# Antibody Fv substitutions against a Bacillales transcriptional regulator

The binder, an antibody Fv, covered a mostly helical surface of a putative transcriptional regulator from Bacillales. Acidic and basic side chains lay among hydrophobic ones there, and the footprint extended onto adjoining loops.

Target sequence, possibly a single domain: MKKEKRWILIELRKNMSMSQKDVVTTLREDFGIKITDSYYGMIEQGVRNPSLKLALSIAKIFNSNPEEIFFKQKYNKTLCGREVI

Starting design: VH: EVQLVQSGAEVKKPGSSVKVSCKASGGTLSKFAVSWVRQAPGQGLEWMGAIFPVVGFANYAQKFQGRVTITADESTSTAYMELSSLRSEDTAVYYCARWADDIRKGMYWGQGTLVTVSS VL: NFMLTQPHSVSESPGKTVTISCTRSSGDIGSQFVQWYQQRPGSAPTTVIYEDSKRPSGVPDRFSGSIDSSSNSASLTISGLKTEDEADYYCQSVDYDTISKIFGGGTKLTVL

The predicted pose of the binder on its target:
């Protein structure tokens, strides 16, 4: 796999002392988003991109901006300056 | 094993506010949302809202938007529900509820808090 | 938010089987998990089914849950009915768009 891991997402999860399973369980039970541990793991590894709804939900769990989690940590490229993720 | 222990029964006048507490005994409020669910006498269960305690994100049922505030204090492992502008139809038992950390044990419910709104 | 509709009451004799339905008004019943709660008079609810068909530790296997996509409903089935099963039963799901828990209206089960 040549995709870069989403290190900001991984760090946010670890700082909250949550396993990948903990995040998936919260998404499934409290947000109504039926995904698997494997699929979430692929999102952290950068192999899969989340849908907008999933990205927003993950950002809510970590009280973080989805642009910071999913788009800014590696590339920091914008078409219109710093606001595009 | 975590238990949810709620504050005692309250009698309130119309137009006032009530704040019910829900303390996690034997553990912390942790990763799952704490929901508040009420039940009027002889009626069914009605979800009011929930909070994710660590981040303080709260979400409310539309019916209660503007009247309910749900908060949490992680240092004391306690969630709170405050309902304002009380009316007689707010007379109900108010429950807090949250998943066990191992969901195979089911949802934990507090014992309930009776709030009576009368003149 | 969608609604979950349950029959107001059901009754059946000890030893028999009862099924309580939970019909979702819009969107697919299978899109989000369904839980079932039992509430005895004067007590807080307890979970008898989670994630559509799973039983929590300590819940007898005579309790089962299922999803029927064709009728857009969930069902709680209780076989070998006992008098202790007499209670109110609520289905519950999550509305994904509003991140809200949705409860059915409840079903009073009488064991005659």

All structures and effects on binding were computed, not measured, and may be mistaken. Numbering is sequential along each chain; binder residues carry VH or VL, and unprefixed residues belong to the target. Each variant was made from and compared with the baseline, the best design up to that point.

## VL p.Phe33Gln/p.Ile99Tyr

This variant ranked worse than the starting design. VL Gln33 lay against Arg28 and Lys34, as the phenylalanine had. VL Tyr99 kept the isoleucine's contacts with Phe31 and Lys60, reached Lys53 and hydrogen-bonded to Ser57. These apparent gains left the setback unexplained.

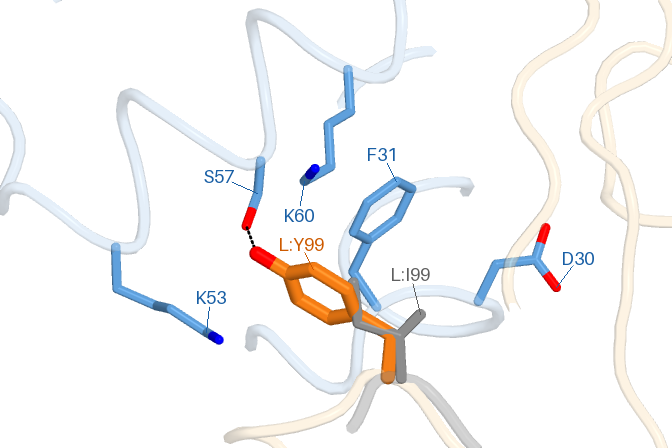
VL p.Ile99Tyr near Phe31, Lys53, Ser57 and Lys60, with the old side chain gray, the new one orange and target residues blue. In every panel, a dashed line is a polar contact in that particular model; the discussion ignores those that don't recur across predictions.

## VH p.Lys31Arg/p.Phe57Glu and VL p.Glu51His

Predicted affinity decreased sharply, and the variant could not be placed reliably. In the baseline, VH Lys31 had paired with Asp22, VH Phe57 had rested on Lys60, and VL Glu51 had paired with Arg28. Losing that last salt bridge may have contributed.

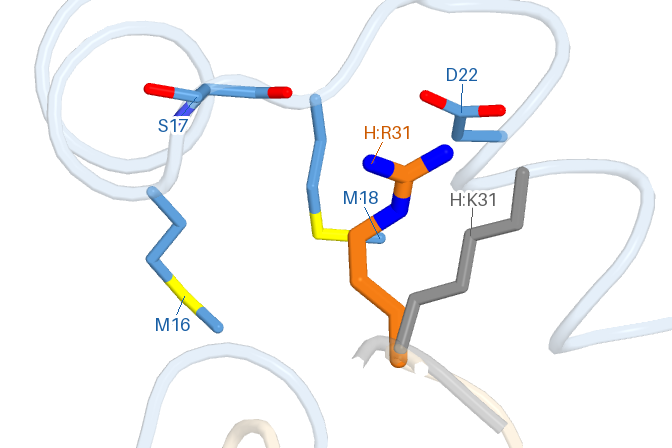
VH p.Lys31Arg, overlaid on the baseline pose near Met16, Met18 and Asp22.

## VH p.Ile103Lys and VL p.Val94Arg

The pair came out far behind in the prediction, with no dependable binding geometry. VH Ile103 had touched Thr25 and Glu29, and VL Val94 had sat against Gly32. Long, charged side chains perhaps fitted poorly at one or both of these CDR3 sites.

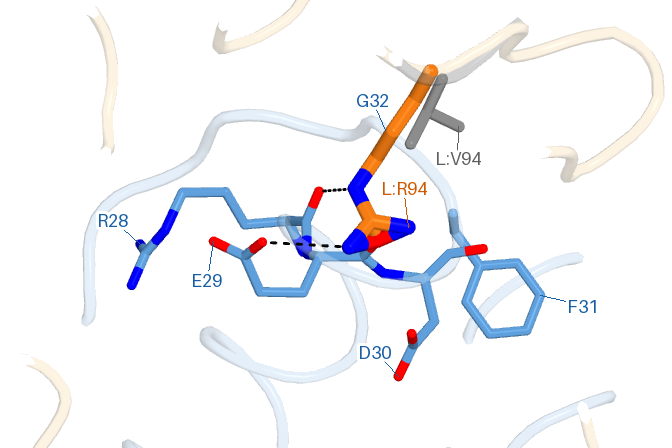
VL p.Val94Arg beside the target stretch from Arg28 to Gly32.

## VH p.Phe57Arg and VL p.Ile99Glu

These substitutions were predicted to strengthen binding and were carried forward. In CDR-L3, VL Glu99 still touched Phe31 and now formed salt bridges with Lys53 and Lys60, whose charges isoleucine could not complement. VH Arg57 stayed against Lys60 and added a hydrogen bond to its backbone, while VH Ala33 lost its hold on Asp30. The salt bridges were a plausible source of the gain, although neither substitution was tested alone.

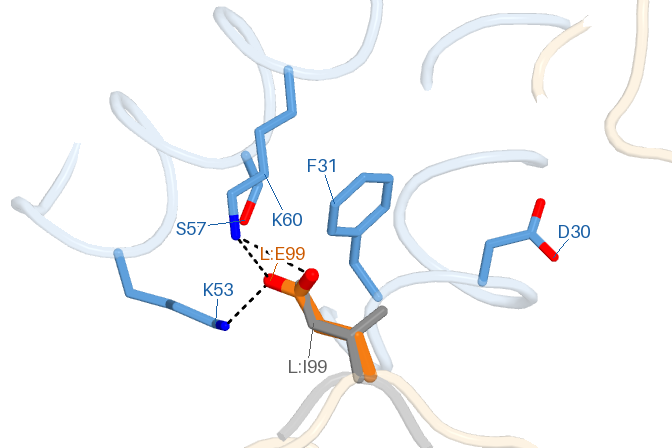
VL p.Ile99Glu with Phe31, Lys53 and Lys60.

## VH p.Phe52Leu/p.Val54Thr/p.Trp99Arg

This variant ranked far better and became the baseline. In CDR-H3, VH Arg99 added a salt bridge to Glu29, which tryptophan had only leaned against. In CDR-H2, VH Thr54 preserved the contact with Met16, while VH Leu52 gave up the phenylalanine's packing against Thr26, Asp30 and Phe31 and merely grazed the surface. Charge pairing may have suited this acidic helix better than aromatic bulk, but the three effects could not be separated.

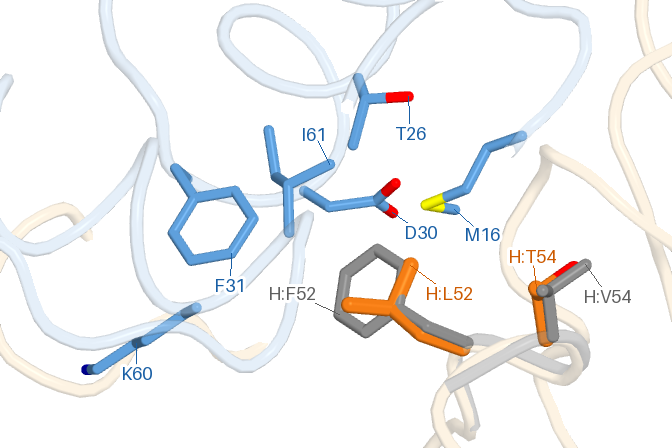
VH p.Phe52Leu/p.Val54Thr among Met16, Thr26, Asp30 and Phe31.

## VL p.Gly30Tyr/p.Val94Trp/p.Tyr96Arg

Binding was predicted to weaken greatly, and the orientation of the Fv became uncertain. VL Gly30 had made a backbone hydrogen bond to Lys34, and VL Tyr96 had packed against Ile33 and Lys53. An arginine there may have been repelled by Lys53, and VL Trp94 may have crowded the region around Gly32.

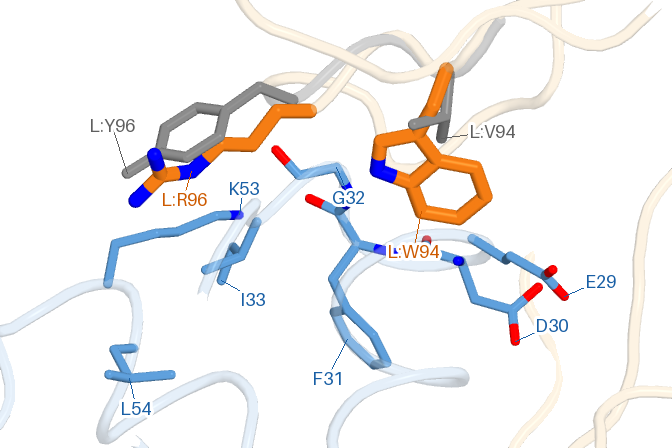
VL p.Val94Trp/p.Tyr96Arg, overlaid on the baseline pose near Gly32, Ile33 and Lys53.

## VH p.Lys31Asn/p.Met107His

Predicted affinity increased, and both substitutions were kept. In CDR-H1, VH Asn31 surrendered the lysine's salt bridge with Asp22, settled against Met16 and Met18, and hydrogen-bonded to the Ile61 backbone. VH His107 formed a hydrogen bond to Glu29, where methionine had made no lasting contact. Meanwhile VH Arg99 switched from Glu29 to Asp22. Both acids thus still had partners, which may have made the added backbone bond a net gain.

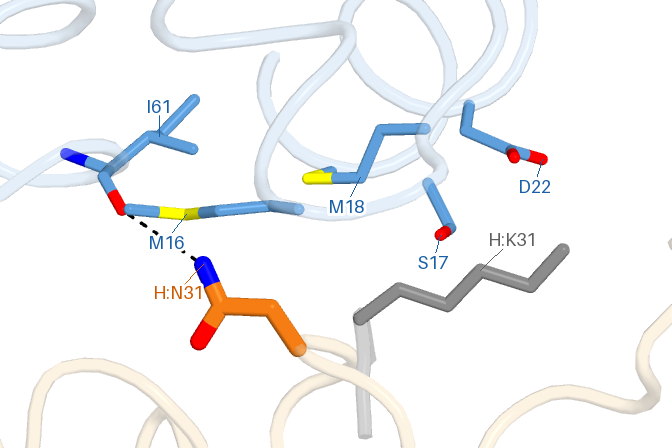
VH p.Lys31Asn with Met16, Met18, Asp22 and Ile61.

## VH p.Arg57Thr and VL p.Gln32Phe

The variant ranked far worse and yielded no trustworthy complex. VL Gln32 had hydrogen-bonded to the backbone of Gly32, which a phenylalanine side chain cannot do. VH Thr57 removed a positive charge near Lys60, but may have been too short to retain the packing there.

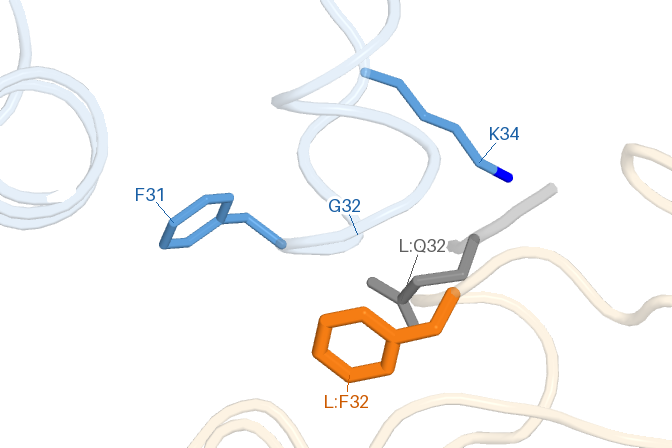
VL p.Gln32Phe beside Phe31, Gly32 and Lys34.

## VH p.Arg99Ser and VL p.Tyr96Arg

This combination fell far behind in the prediction, and the Fv shifted on the target. VH Ser99 hydrogen-bonded to Arg82, whereas the arginine had engaged Asp22 and Thr25. VL Arg96 left Ile33 and Lys53 and only brushed Thr78 and Cys80. Removing an anchor from each chain probably destabilized the original placement.

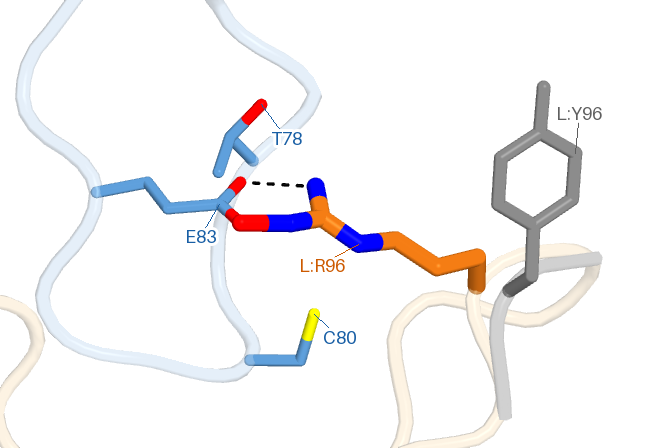
VL p.Tyr96Arg near Thr78, Cys80 and Glu83, with the baseline binder overlaid on the variant's pose.

## VH p.Val55Ile and VL p.Ser31Gln/p.Glu51Asp

These changes were predicted to weaken binding. VH Ile55 added Ile61 to the valine's contacts with Met16, Phe62 and Asn63. VL Gln31 remained as peripheral as the serine, and the shorter VL Asp51 still paired with Arg28. The contacts offered no clear reason for the loss.

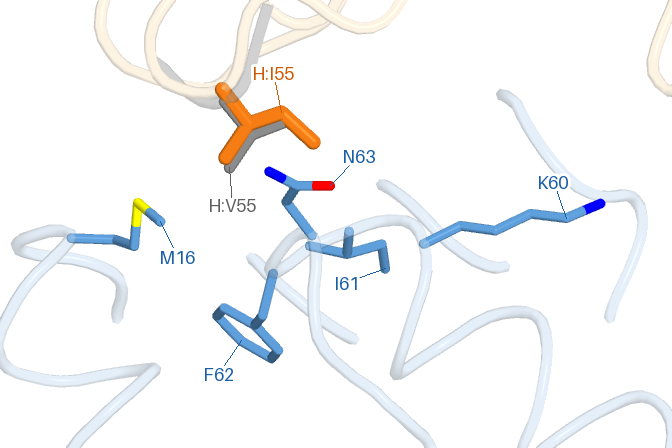
VH p.Val55Ile with Met16, Ile61, Phe62 and Asn63.

## VH p.Asn31Val and VL p.Val94Leu/p.Glu99Thr

A large decrease in predicted affinity followed, with no well-defined placement. VH Val31 lacked the amide to bond with the Ile61 backbone, and VL Thr99 lacked the charge to pair with Lys53 and Lys60. Either loss could have mattered, as could the added bulk of VL Leu94, where valine had only skimmed the target.

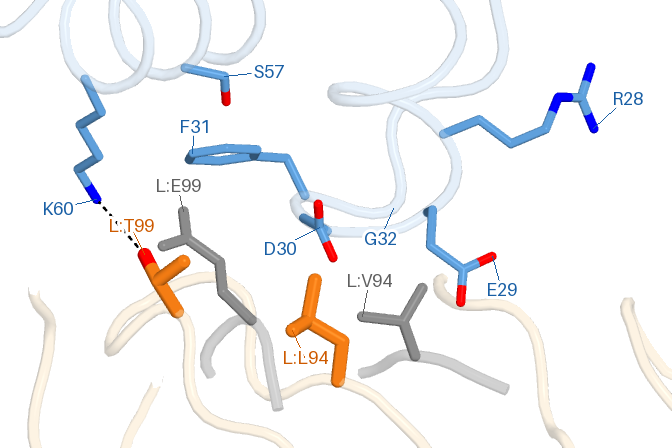
VL p.Val94Leu/p.Glu99Thr near Asp30, Phe31, Gly32 and Lys60.

## VL p.Gly30Tyr/p.Tyr96Pro/p.Glu99Arg

This set ranked far worse. VL Tyr30 preserved the backbone bond to Lys34, but VL Pro96 touched Gly32 in place of Ile33 and Lys53. VL Arg99 stayed on Phe31 while losing the salt bridges to Lys53 and Lys60. The release of these lysines by CDR-L3 was the likeliest cause.

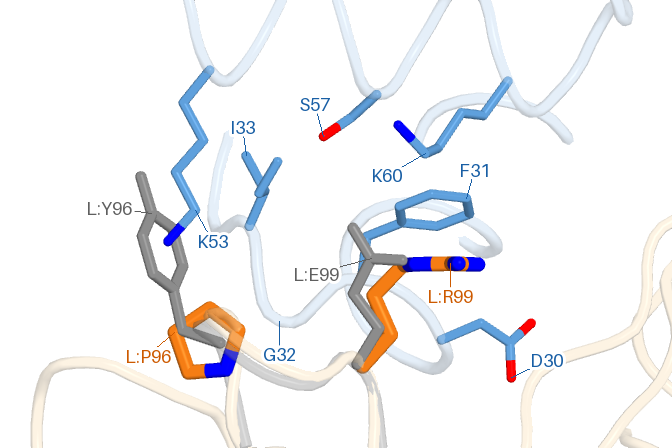
VL p.Tyr96Pro/p.Glu99Arg with Phe31, Ile33, Lys53 and Lys60.

## VH p.Ile103Arg and VL p.Phe33Trp

The prediction put this pair behind the baseline. VH Arg103 kept the Thr25 contact and gained a salt bridge with Asp37, plus hydrogen bonds to Thr25 and the Lys21 backbone. However, it also approached the positive charges of Lys21 and Arg28, which may have outweighed those gains. VL Trp33 covered Arg28 and Lys34 as phenylalanine had, though a cost from its larger ring could not be excluded.

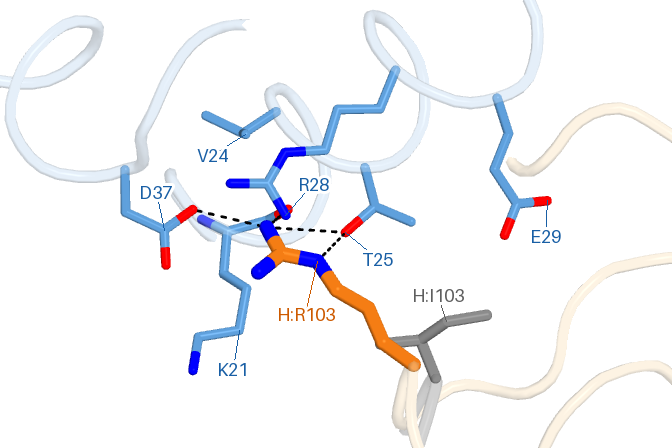
VH p.Ile103Arg among Lys21, Thr25, Arg28 and Asp37.

## VH p.Thr54Tyr and VL p.Tyr96Glu

Predicted affinity was essentially unchanged, so the baseline stayed. VH Tyr54 maintained the contact with Met16. VL Glu96 lost Ile33 but retained the packing and backbone hydrogen bond with Lys53, suggesting that holding this lysine mattered more than having an aromatic ring.

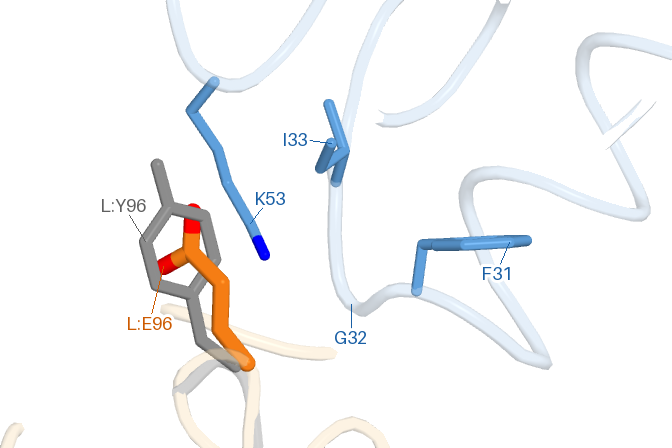
VL p.Tyr96Glu beside Ile33 and Lys53.

## VH p.Thr54Tyr and VL p.Gly30Tyr/p.Val94Ile

This variant ranked about level with the baseline and was not adopted. VH Tyr54 again met Met16, and VL Tyr30 kept the backbone bond to Lys34. VL Ile94 sat more snugly than valine against Asp30 and Phe31, without evident benefit. The result suggested that VL Tyr30 had not by itself caused the earlier large losses.

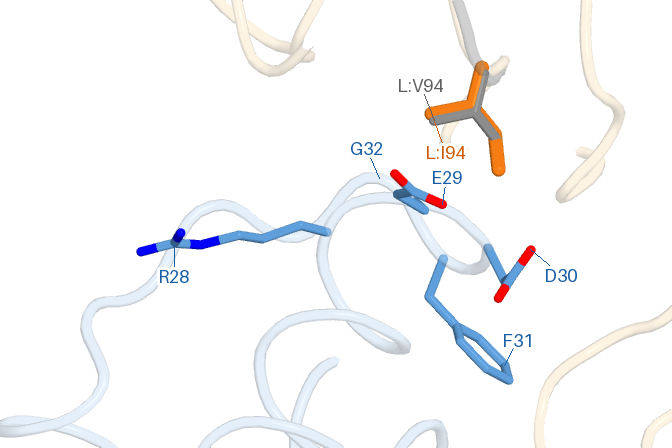
VL p.Val94Ile alongside Asp30, Phe31 and Gly32.

## VH p.Asn31Lys/p.Ile103Pro and VL p.Ser31Asp

Together these ranked worse. The restored VH Lys31 moved back against Asp22, abandoning Met16, Met18 and the Ile61 backbone, and VH Arg99 returned to Glu29. VH Pro103 touched Lys21 instead of Thr25, while VL Asp31 stayed at the margin. Undoing the earlier rearrangement may have been costly, as may constraining CDR-H3 with proline.

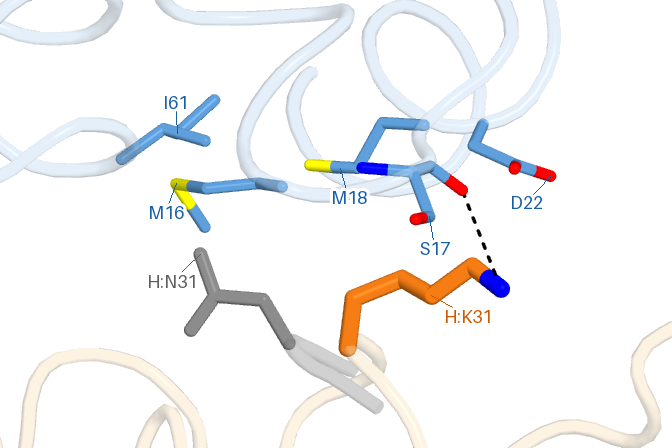
VH p.Asn31Lys with Met16, Met18, Asp22 and Ile61.

## The resulting design

The best design combined VH p.Lys31Asn/p.Phe52Leu/p.Val54Thr/p.Phe57Arg/p.Trp99Arg/p.Met107His with VL p.Ile99Glu. It came out far ahead of the start in the prediction, with a confidently modelled interface.

Final sequence: VH: EVQLVQSGAEVKKPGSSVKVSCKASGGTLSNFAVSWVRQAPGQGLEWMGAILPTVGRANYAQKFQGRVTITADESTSTAYMELSSLRSEDTAVYYCARRADDIRKGHYWGQGTLVTVSS VL: NFMLTQPHSVSESPGKTVTISCTRSSGDIGSQFVQWYQQRPGSAPTTVIYEDSKRPSGVPDRFSGSIDSSSNSASLTISGLKTEDEADYYCQSVDYDTESKIFGGGTKLTVL

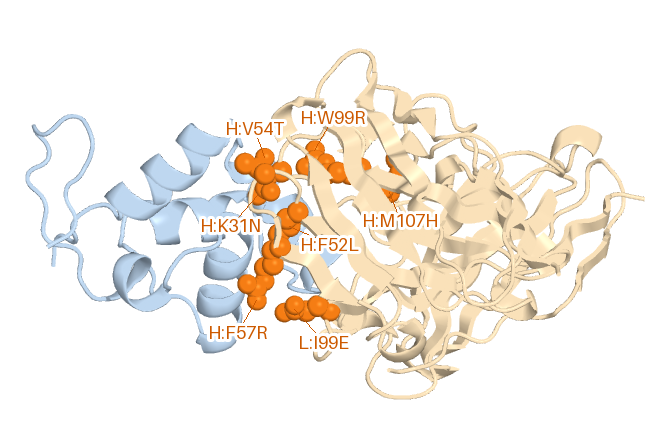
The final complex, with the target pale blue, the binder pale orange and side chains that differ from the start as orange spheres.

## What the predictions favored

The predictions favored matching the target's charges patch by patch, although every substitution was tested in combination. On the acidic side, that meant a basic VH Arg99 for Asp22 and a polar VH His107 for Glu29, with VL Lys101 paired to Asp30. On the basic side, it meant an acidic VL Glu99 between Lys53 and Lys60, with VL Glu51 paired to Arg28.

The preferred interface also used the amides of VH Asn31 and VL Gln32 to reach the target backbone at Ile61 and Gly32. Hydrophobic packing came from VH Val55 by Met16 and Phe62, VH Ile103 on Thr25, and VL Phe33 on Arg28 and Lys34. VL position 96 held Lys53 with either tyrosine or glutamate, and VH position 54 and VL position 30 appeared to tolerate tyrosine.

The predictions disfavored variants with arginine or proline at VL position 96, or with leucine, arginine or tryptophan at VL position 94, where only the β-branched valine and isoleucine fared well. They also went against variants that removed VH Arg99, VL Glu99 or either backbone-binding amide. Extra contacts alone did not reliably raise predicted affinity.